User: The target is the histidine-containing phosphotransfer protein from Salix.

Target sequence: MASTPLRQQLSIMRQSLFDEGIQDHEQVSYLETLENEDDPDFIENVFTLFLRDSTRYIDSIEKAFETSPVDYPIMERMMYGLKGSSASIGASKINVETNTLRNFFHDGDMESKASLQKLNAEHANFKEKLVVYVGVILSL

Starting binder: SNKEEIKKIKELAEEAVKKGKISPYVLELLTEPAKSWEEAEEAAEKLKKEYGPKFEAFAGIIYGGGFEPENPEDVPLVSLKITIKILEKMLE

Structure prediction before any mutation:
């Protein structure tokens, strides 16, 4: 069986998420303590749920920003969800960038567009890494 | 649905207060909307500072569930499930 190389790959990927500041080490470590024999897929499940929820929030923010007039109430509501969910799983860069968007979303097209573009890039980077990470978990 | 998870969190949090596992303040944060983004951030930071990362998950509800509950499905399911797991572990 190839489980030892996969566990080593998983460890390296986990550490890179911390080293790059993408996830908070303390928060992820705590989440891992919640996984047990009765719930052995807890980490896979919550990371997968975050990807689903965050994609929906960001898609909704983008759609609301493109509405004429801009649907600021929907944007704010989705930013609340994104802020909360990113905090729960220690997605530090997404959490910080959601704050930046919240601060600028009324200020005009340039600042709001730049902030949303950066949020999208941070989310795409995290999603790419997390899909691979969860895929390695599933291979064990 | 998320409505079921929100109801379960209220029930678990009320029991946790009765058993002295969380304060009535934490119950209030889990069940009452924050008045603003800034107040939600202050509450979340206080919980993190006082209780560590196990209460950071509650930030998801403070922002998403307690502040603007117009649509239960807008509350992040990931945060709801983590919060339920934490409360259940406290009550074991």
């Amino acid at each position: 069986m190839a489980s030892t190389p996969l566990r080593q790959q998983l460890s390296i990927m986990r550490q890179s998420l911390f080293d790059e500041g993408i996830q908070d080490h303390e928060q992820v470590s705590y989440l891992e303590t919640l996984e047990n024999e009765d719930d052995p897929d807890f980490i896979e499940n919550v990371f997968t749920l975050f990807l689903r929820d965050s994609t929906r929030y960001i898609d909704s923010i983008e759609k609301a920003f493109e509405t004429s007039p801009v649907d600021y109430p929907i944007m704010e509501r989705m930013m609340y969800g994104l802020k909360g969910s990113s905090a729960s799983i220690g997605a530090s860069k997404i959490n910080v960038e959601t704050n930046t968007l919240r601060n600028f979303f009324h200020d005009g097209d340039m600042e709001s567009k730049a902030s949303l573009q950066k949020l999208n890039a941070e989310h795409a980077n995290f999603k790419e890494k997390l899909v691979v990470y969860v895929g390695v978990i599933l291979s064990l | 649905s998320n409505k079921e998870e929100i109801k379960k969190i209220k029930e678990l949090a009320e029991e946790a207060v009765k058993k002295g596992k969380i304060s009535p303040y934490v119950l209030e944060l889990l069940t009452e909307p924050a008045k603003s983004w800034e107040e939600a951030e202050e509450a979340a930071e206080k919980l993190k500072k006082e209780y560590g990362p196990k209460f950071e998950a509650f930030a998801g509800i403070i922002y998403g569930g307690g502040f603007e509950p117009e649509n239960p499905e807008d509350v992040p399911l990931v945060s709801l499930k983590i919060t339920i797991k934490i409360l259940e572990k406290m009550l074991e």

Advisor: All structures and outcomes here come from computer prediction, and none has been measured in an experiment.

User: What does E73L do in the starting binder?

Advisor: It ranks about the same, so the starting design stays. Binder E73 sits in a loop and makes a backbone hydrogen bond to target R56, whereas leucine only grazes target R56 and Y57. Binder D74 and L77 also lose backbone hydrogen bonds, while binder P76 gains contact with target G81. This loop seems able to rearrange at little cost.

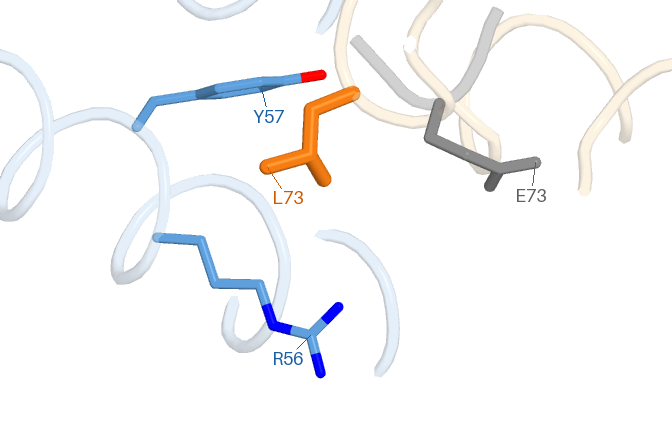
E73L beside target R56 and Y57, with the old side chain in gray, the new one in orange and target residues in blue. Throughout, dashed lines are the polar contacts of just the one model drawn; the text follows the consensus of the predictions, so the two can differ.

User: What about V78W?

Advisor: The predicted effect is negative, and the change is dropped. Binder V78, in helix 5, rests against target V46, L49, F50 and S85. Tryptophan keeps L49, S85 and a hydrogen bond to target D53, but trades V46 and F50 for target G84 and S88. The preceding binder loop also loses its contacts with target R56 and Y57. The ring is probably too large for the space valine occupies.

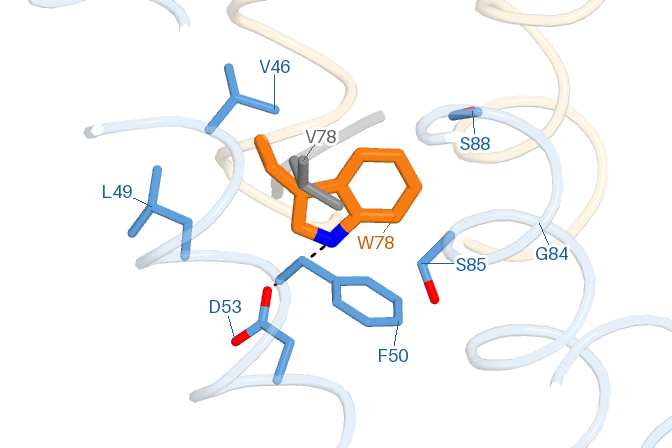
V78W with target V46, L49, F50, D53, G84, S85 and S88.

User: How does A57V+F67Y fare?

Advisor: Its ranking is essentially unchanged, so neither change is kept. In binder helix 4, V57 retains alanine's backbone hydrogen bond to target S88 and adds packing against that residue. In a binder loop, F67 touches target Y80, but tyrosine finds no lasting partner. The gain and loss may cancel, or both may be unimportant.

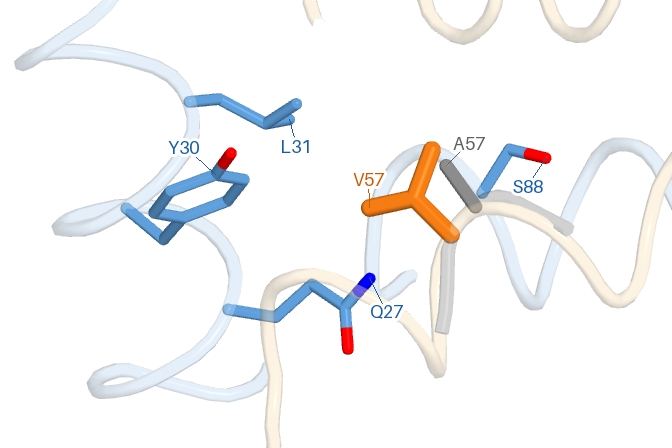
A57V with target Q27, Y30, L31 and S88.

User: And E70Q+K85I?

Advisor: The predicted effect is neutral, and the starting design remains. Binder loop position 70 has no stable target contact with either residue. Binder K85, in helix 5, lies against target L34 and F42 and forms a salt bridge with target D39. Isoleucine keeps only the hydrophobic contacts, and binder K89 loses its hydrogen bond to the backbone of target T33. These polar links therefore look dispensable.

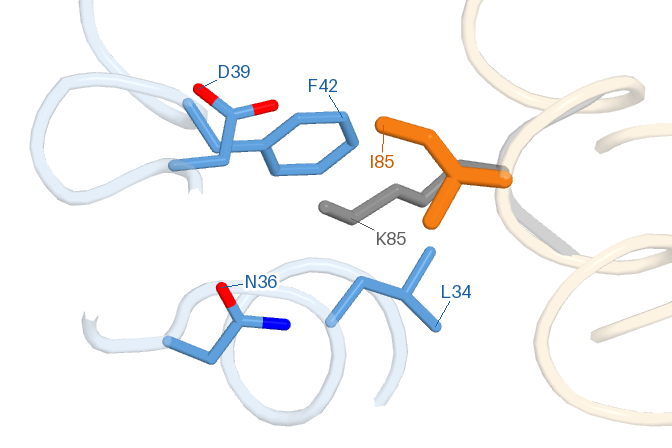
K85I with target L34, N36, D39 and F42.

User: What happens with V78S?

Advisor: This change is computed to be favorable, and the candidate becomes the best design so far. Serine stays against target V46, L49 and F50, though valine's contact with target S85 and backbone hydrogen bond to target D53 disappear. Elsewhere, binder I82 reaches target F42, and binder G60 gains a backbone hydrogen bond to target S88. A smaller side chain may let helix 5 settle differently, since serine itself adds no polar bond to the target.

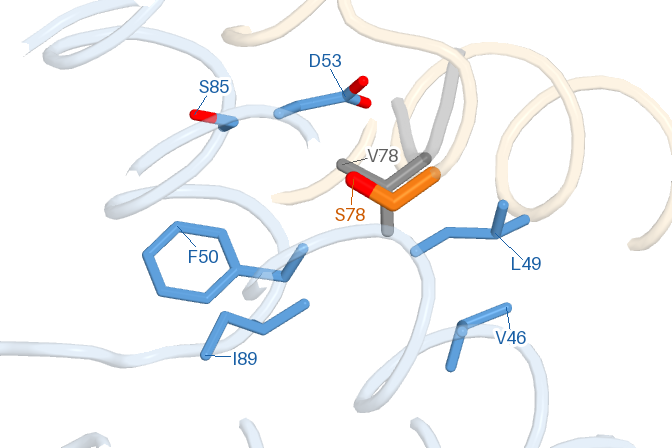
V78S with target V46, L49, F50, D53, S85 and I89.

User: With S78 in place, what does Y63W+F67Y do?

Advisor: It ranks level with the best design so far and is not carried forward. At binder position 63 in helix 4, tryptophan covers target Y80, K83 and G84 just as tyrosine does, suggesting that either flat ring suits this surface. Binder F67 only brushes target R77 in this background, so little is lost when Y67 makes no persistent contact.

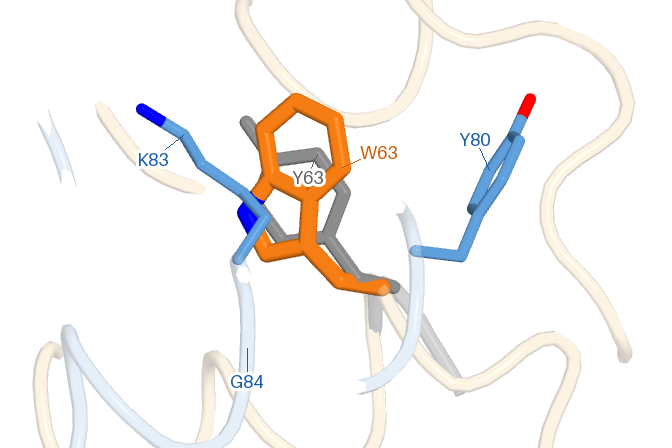
Y63W with target Y80, K83 and G84.

User: What about E41P+E73Q?

Advisor: There is no clear predicted effect, so both are left out. Binder E41, in helix 3, is by now only marginally in touch with target N99, and proline has no regular partner. Binder Q73 keeps the backbone hydrogen bond to target R56, which needs no side-chain charge. Binder N71 gains a hydrogen bond to target R77, while binder A57 and G60 lose theirs to target S88, without an evident net cost.

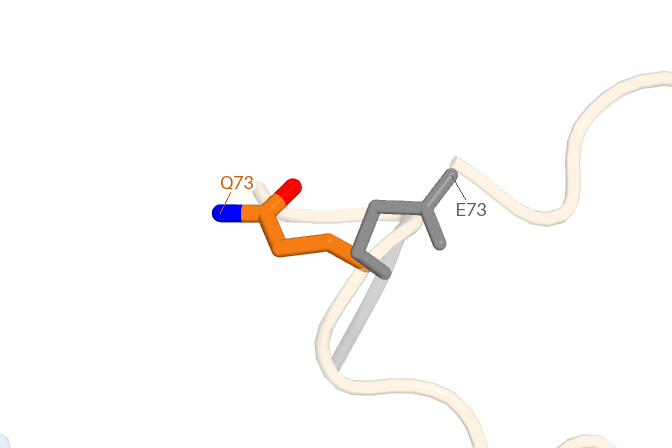
E73Q, with no target residue near enough to be drawn.

User: How does S78F+K81E compare?

Advisor: It ranks far lower and is discarded. Both changes lie in binder helix 5. Serine contacts target V46, L49 and F50, but phenylalanine holds no stable contact at all. Binder K81 lies along target L49, which glutamate scarcely reaches, and binder D74 and P76 lose contacts too. As with tryptophan, a large ring at 78 may not fit, although the shorter, oppositely charged E81 could share the blame.

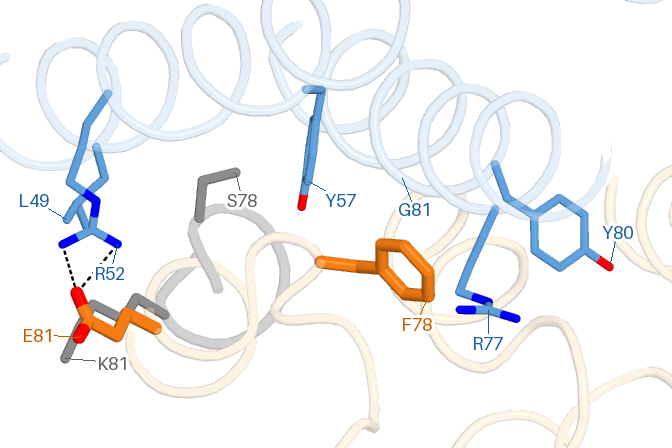
S78F+K81E, with the old binder laid onto the new pose, and target L49, R52, Y57, R77, Y80 and G81.

User: What is the outcome of P53I+F67L?

Advisor: The predicted effect is positive, making this the best design so far, with S78 retained. In binder helix 4, P53 touches target E26 and Y30, and isoleucine adds target Q27. Binder L67 has no lasting contact, where phenylalanine had only a faint one. Binder E56 and P76 gain contact with target A87 and G81 respectively, while binder G60, E73 and D74 lose backbone hydrogen bonds. Broader hydrophobic packing by I53 is a plausible cause, but neither change is tested alone.

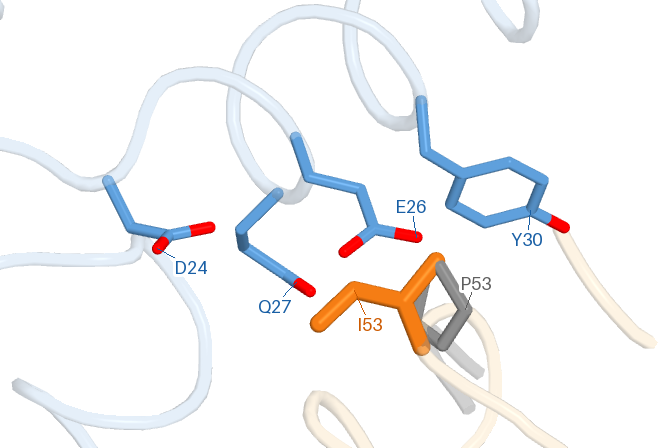
P53I with target D24, E26, Q27 and Y30.

User: From that design, what does E38D+S78V do?

Advisor: The candidate ranks about equally, so E38 and S78 stay. Binder E38, in helix 3, forms a salt bridge with target R102 that the shorter aspartate loses, though binder E41 gains one with target K83. Serine at binder 78 now contacts target L49 and F50, whereas valine contacts target V46, L49 and S85. Serine's earlier advantage is not evident here, perhaps because of the background or the accompanying change.

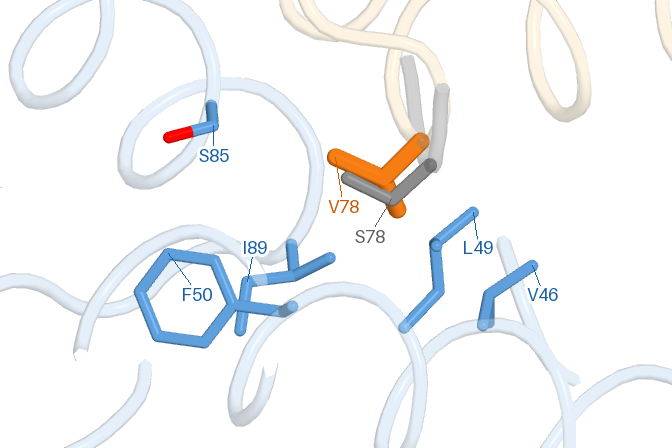
S78V with target V46, L49, F50, S85 and I89.

User: And A59I+N71D?

Advisor: The pair is computed to be unfavorable and is not kept. Binder A59, in helix 4, skims target G84 and A87, and isoleucine makes fuller contact with A87. Binder loop residue N71 is just within reach of target R77, and aspartate forms a salt bridge with it. Binder S78, however, loses target L49. The local gains do not explain the decline, and neither change can be singled out.

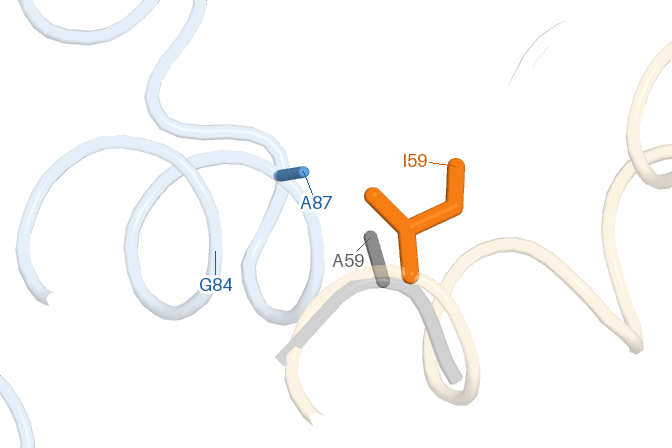
A59I with target G84 and A87.

User: What does A57P do?

Advisor: It ranks lower, so alanine stays. The backbone hydrogen bond from binder A57 to target S88 disappears, and proline only brushes target Q27 and S88. Proline lacks a backbone NH and tends to distort helices, so it may disturb helix 4. That fits the tolerance of valine in A57V+F67Y. The lost bond may not be the whole reason, since E41P+E73Q loses it without a penalty.

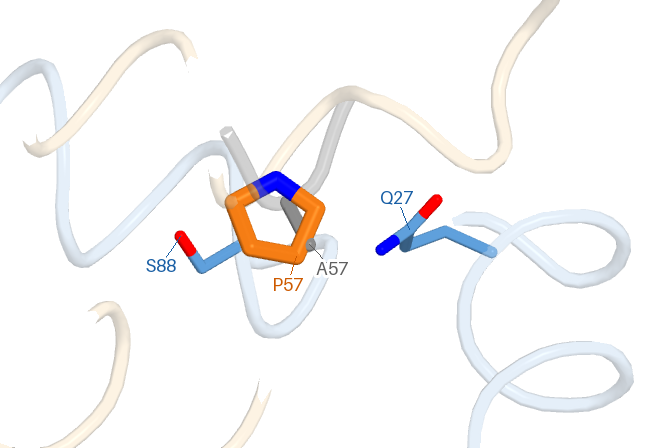
A57P with target Q27 and S88.

User: How about K89L?

Advisor: The computed effect is neutral, and lysine is retained. Near the end of helix 5, binder K89 hydrogen-bonds to the backbone of target T33, while leucine leans against target L34 instead. This edge of the interface appears to accept either a polar or a hydrophobic contact.

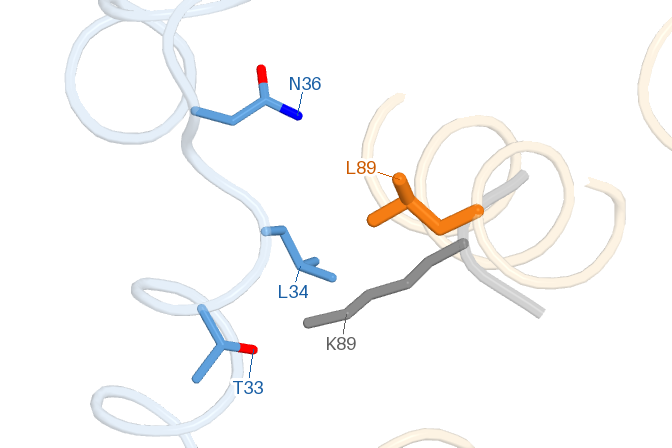
K89L with target T33, L34 and N36.

User: What is the effect of L77V?

Advisor: Its predicted effect is negative, so leucine stays. At the start of binder helix 5, both residues touch target L49 and make a backbone hydrogen bond to target D53, so their own contacts do not explain the result. Around them, the binder loop regains bonds to target R56 and Y57, but binder D74, P76 and I82 lose packing with target R77, G81 and F42 respectively. Valine, shorter and less suited to helices, may alter how this segment sits.

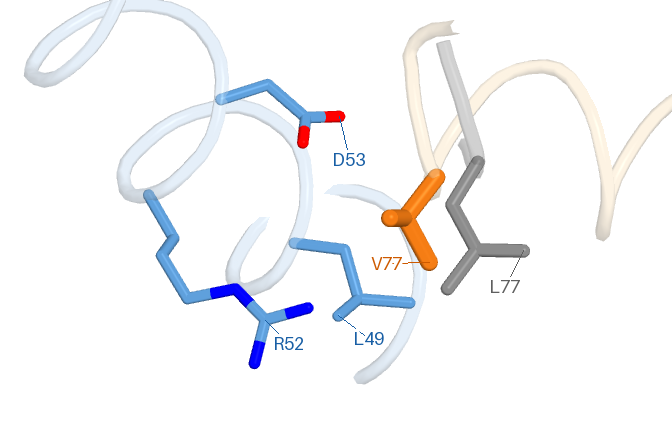
L77V with target L49, R52 and D53.

User: What about W37E+I82S?

Advisor: This candidate is computed to be strongly unfavorable and is dropped. Binder W37, in helix 3, spreads across target M79, Y80, K83 and R102. Glutamate keeps Y80 and forms a salt bridge with R102, but loses M79 and K83 and puts negative charge near target E76. Binder E38 also loses its bridge to R102. In helix 5, binder I82 nestles among target L31, F42, V46 and S88, while serine makes only glancing contacts. Both changes remove substantial hydrophobic packing, so either or both could be responsible.

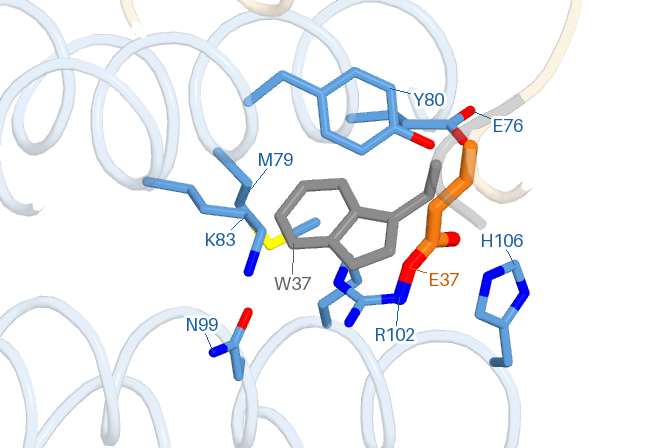
W37E with target E76, M79, Y80, K83, N99, R102 and H106.

User: And L77I+I82K?

Advisor: It ranks much lower, and neither change is kept. Binder I77 preserves leucine's contacts with target L49 and D53. Binder K82 touches target Y30, L31 and S88 and hydrogen-bonds to the S88 backbone, but loses target F42 and V46. A charged side chain probably suits this hydrophobic patch poorly. Isoleucine at 77 may contribute too, since it branches close to the backbone, as the unfavorable valine does.

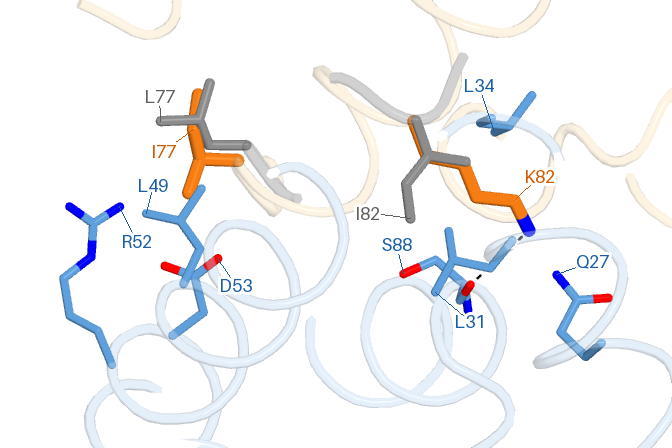
L77I+I82K with target Q27, L31, L34, L49, R52, D53 and S88.

User: Which design is best overall?

Advisor: The one carrying P53I+F67L+V78S. It ranks higher than the start, and its interface is predicted with confidence.

Final binder: SNKEEIKKIKELAEEAVKKGKISPYVLELLTEPAKSWEEAEEAAEKLKKEYGIKFEAFAGIIYGGGLEPENPEDVPLSSLKITIKILEKMLE

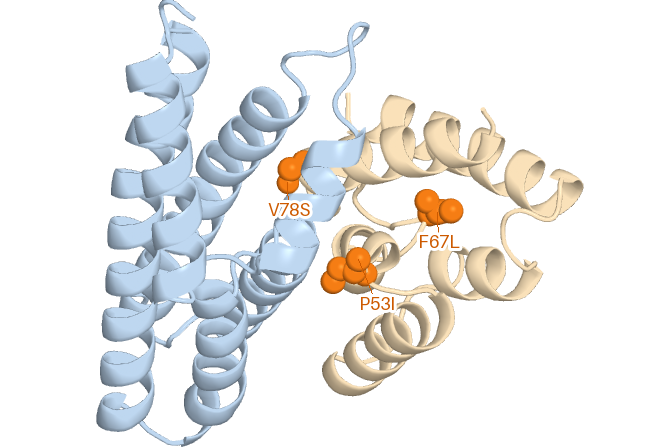
The whole final complex, with the target in pale blue, the binder in pale orange and side chains that differ from the start as orange spheres.

User: What does this target want from a binder?

Advisor: The predictions favor hydrophobic packing from binder helix 5, with isoleucine at 82 against target L31, F42 and V46, and leucine at 77 against target L49. Binder 78 is best kept small, as serine or valine. On the other side, the best design keeps binder W37 over target M79, Y80, K83 and R102, and an aromatic ring at binder 63 over target Y80, K83 and G84. In helix 4, binder I53 against target E26, Q27 and Y30 is favored together with L67, and binder 57 takes alanine or valine beside target S88.

Binder positions 67, 73, 85 and 89 appear more forgiving, and an extra salt bridge does not assure better predicted binding. The predictions argue against large rings at binder 78, proline at 57 and valine at 77. They also caution against polar or charged residues at binder 82, a charge in place of W37, and glutamate at 81, though that evidence comes only from paired changes.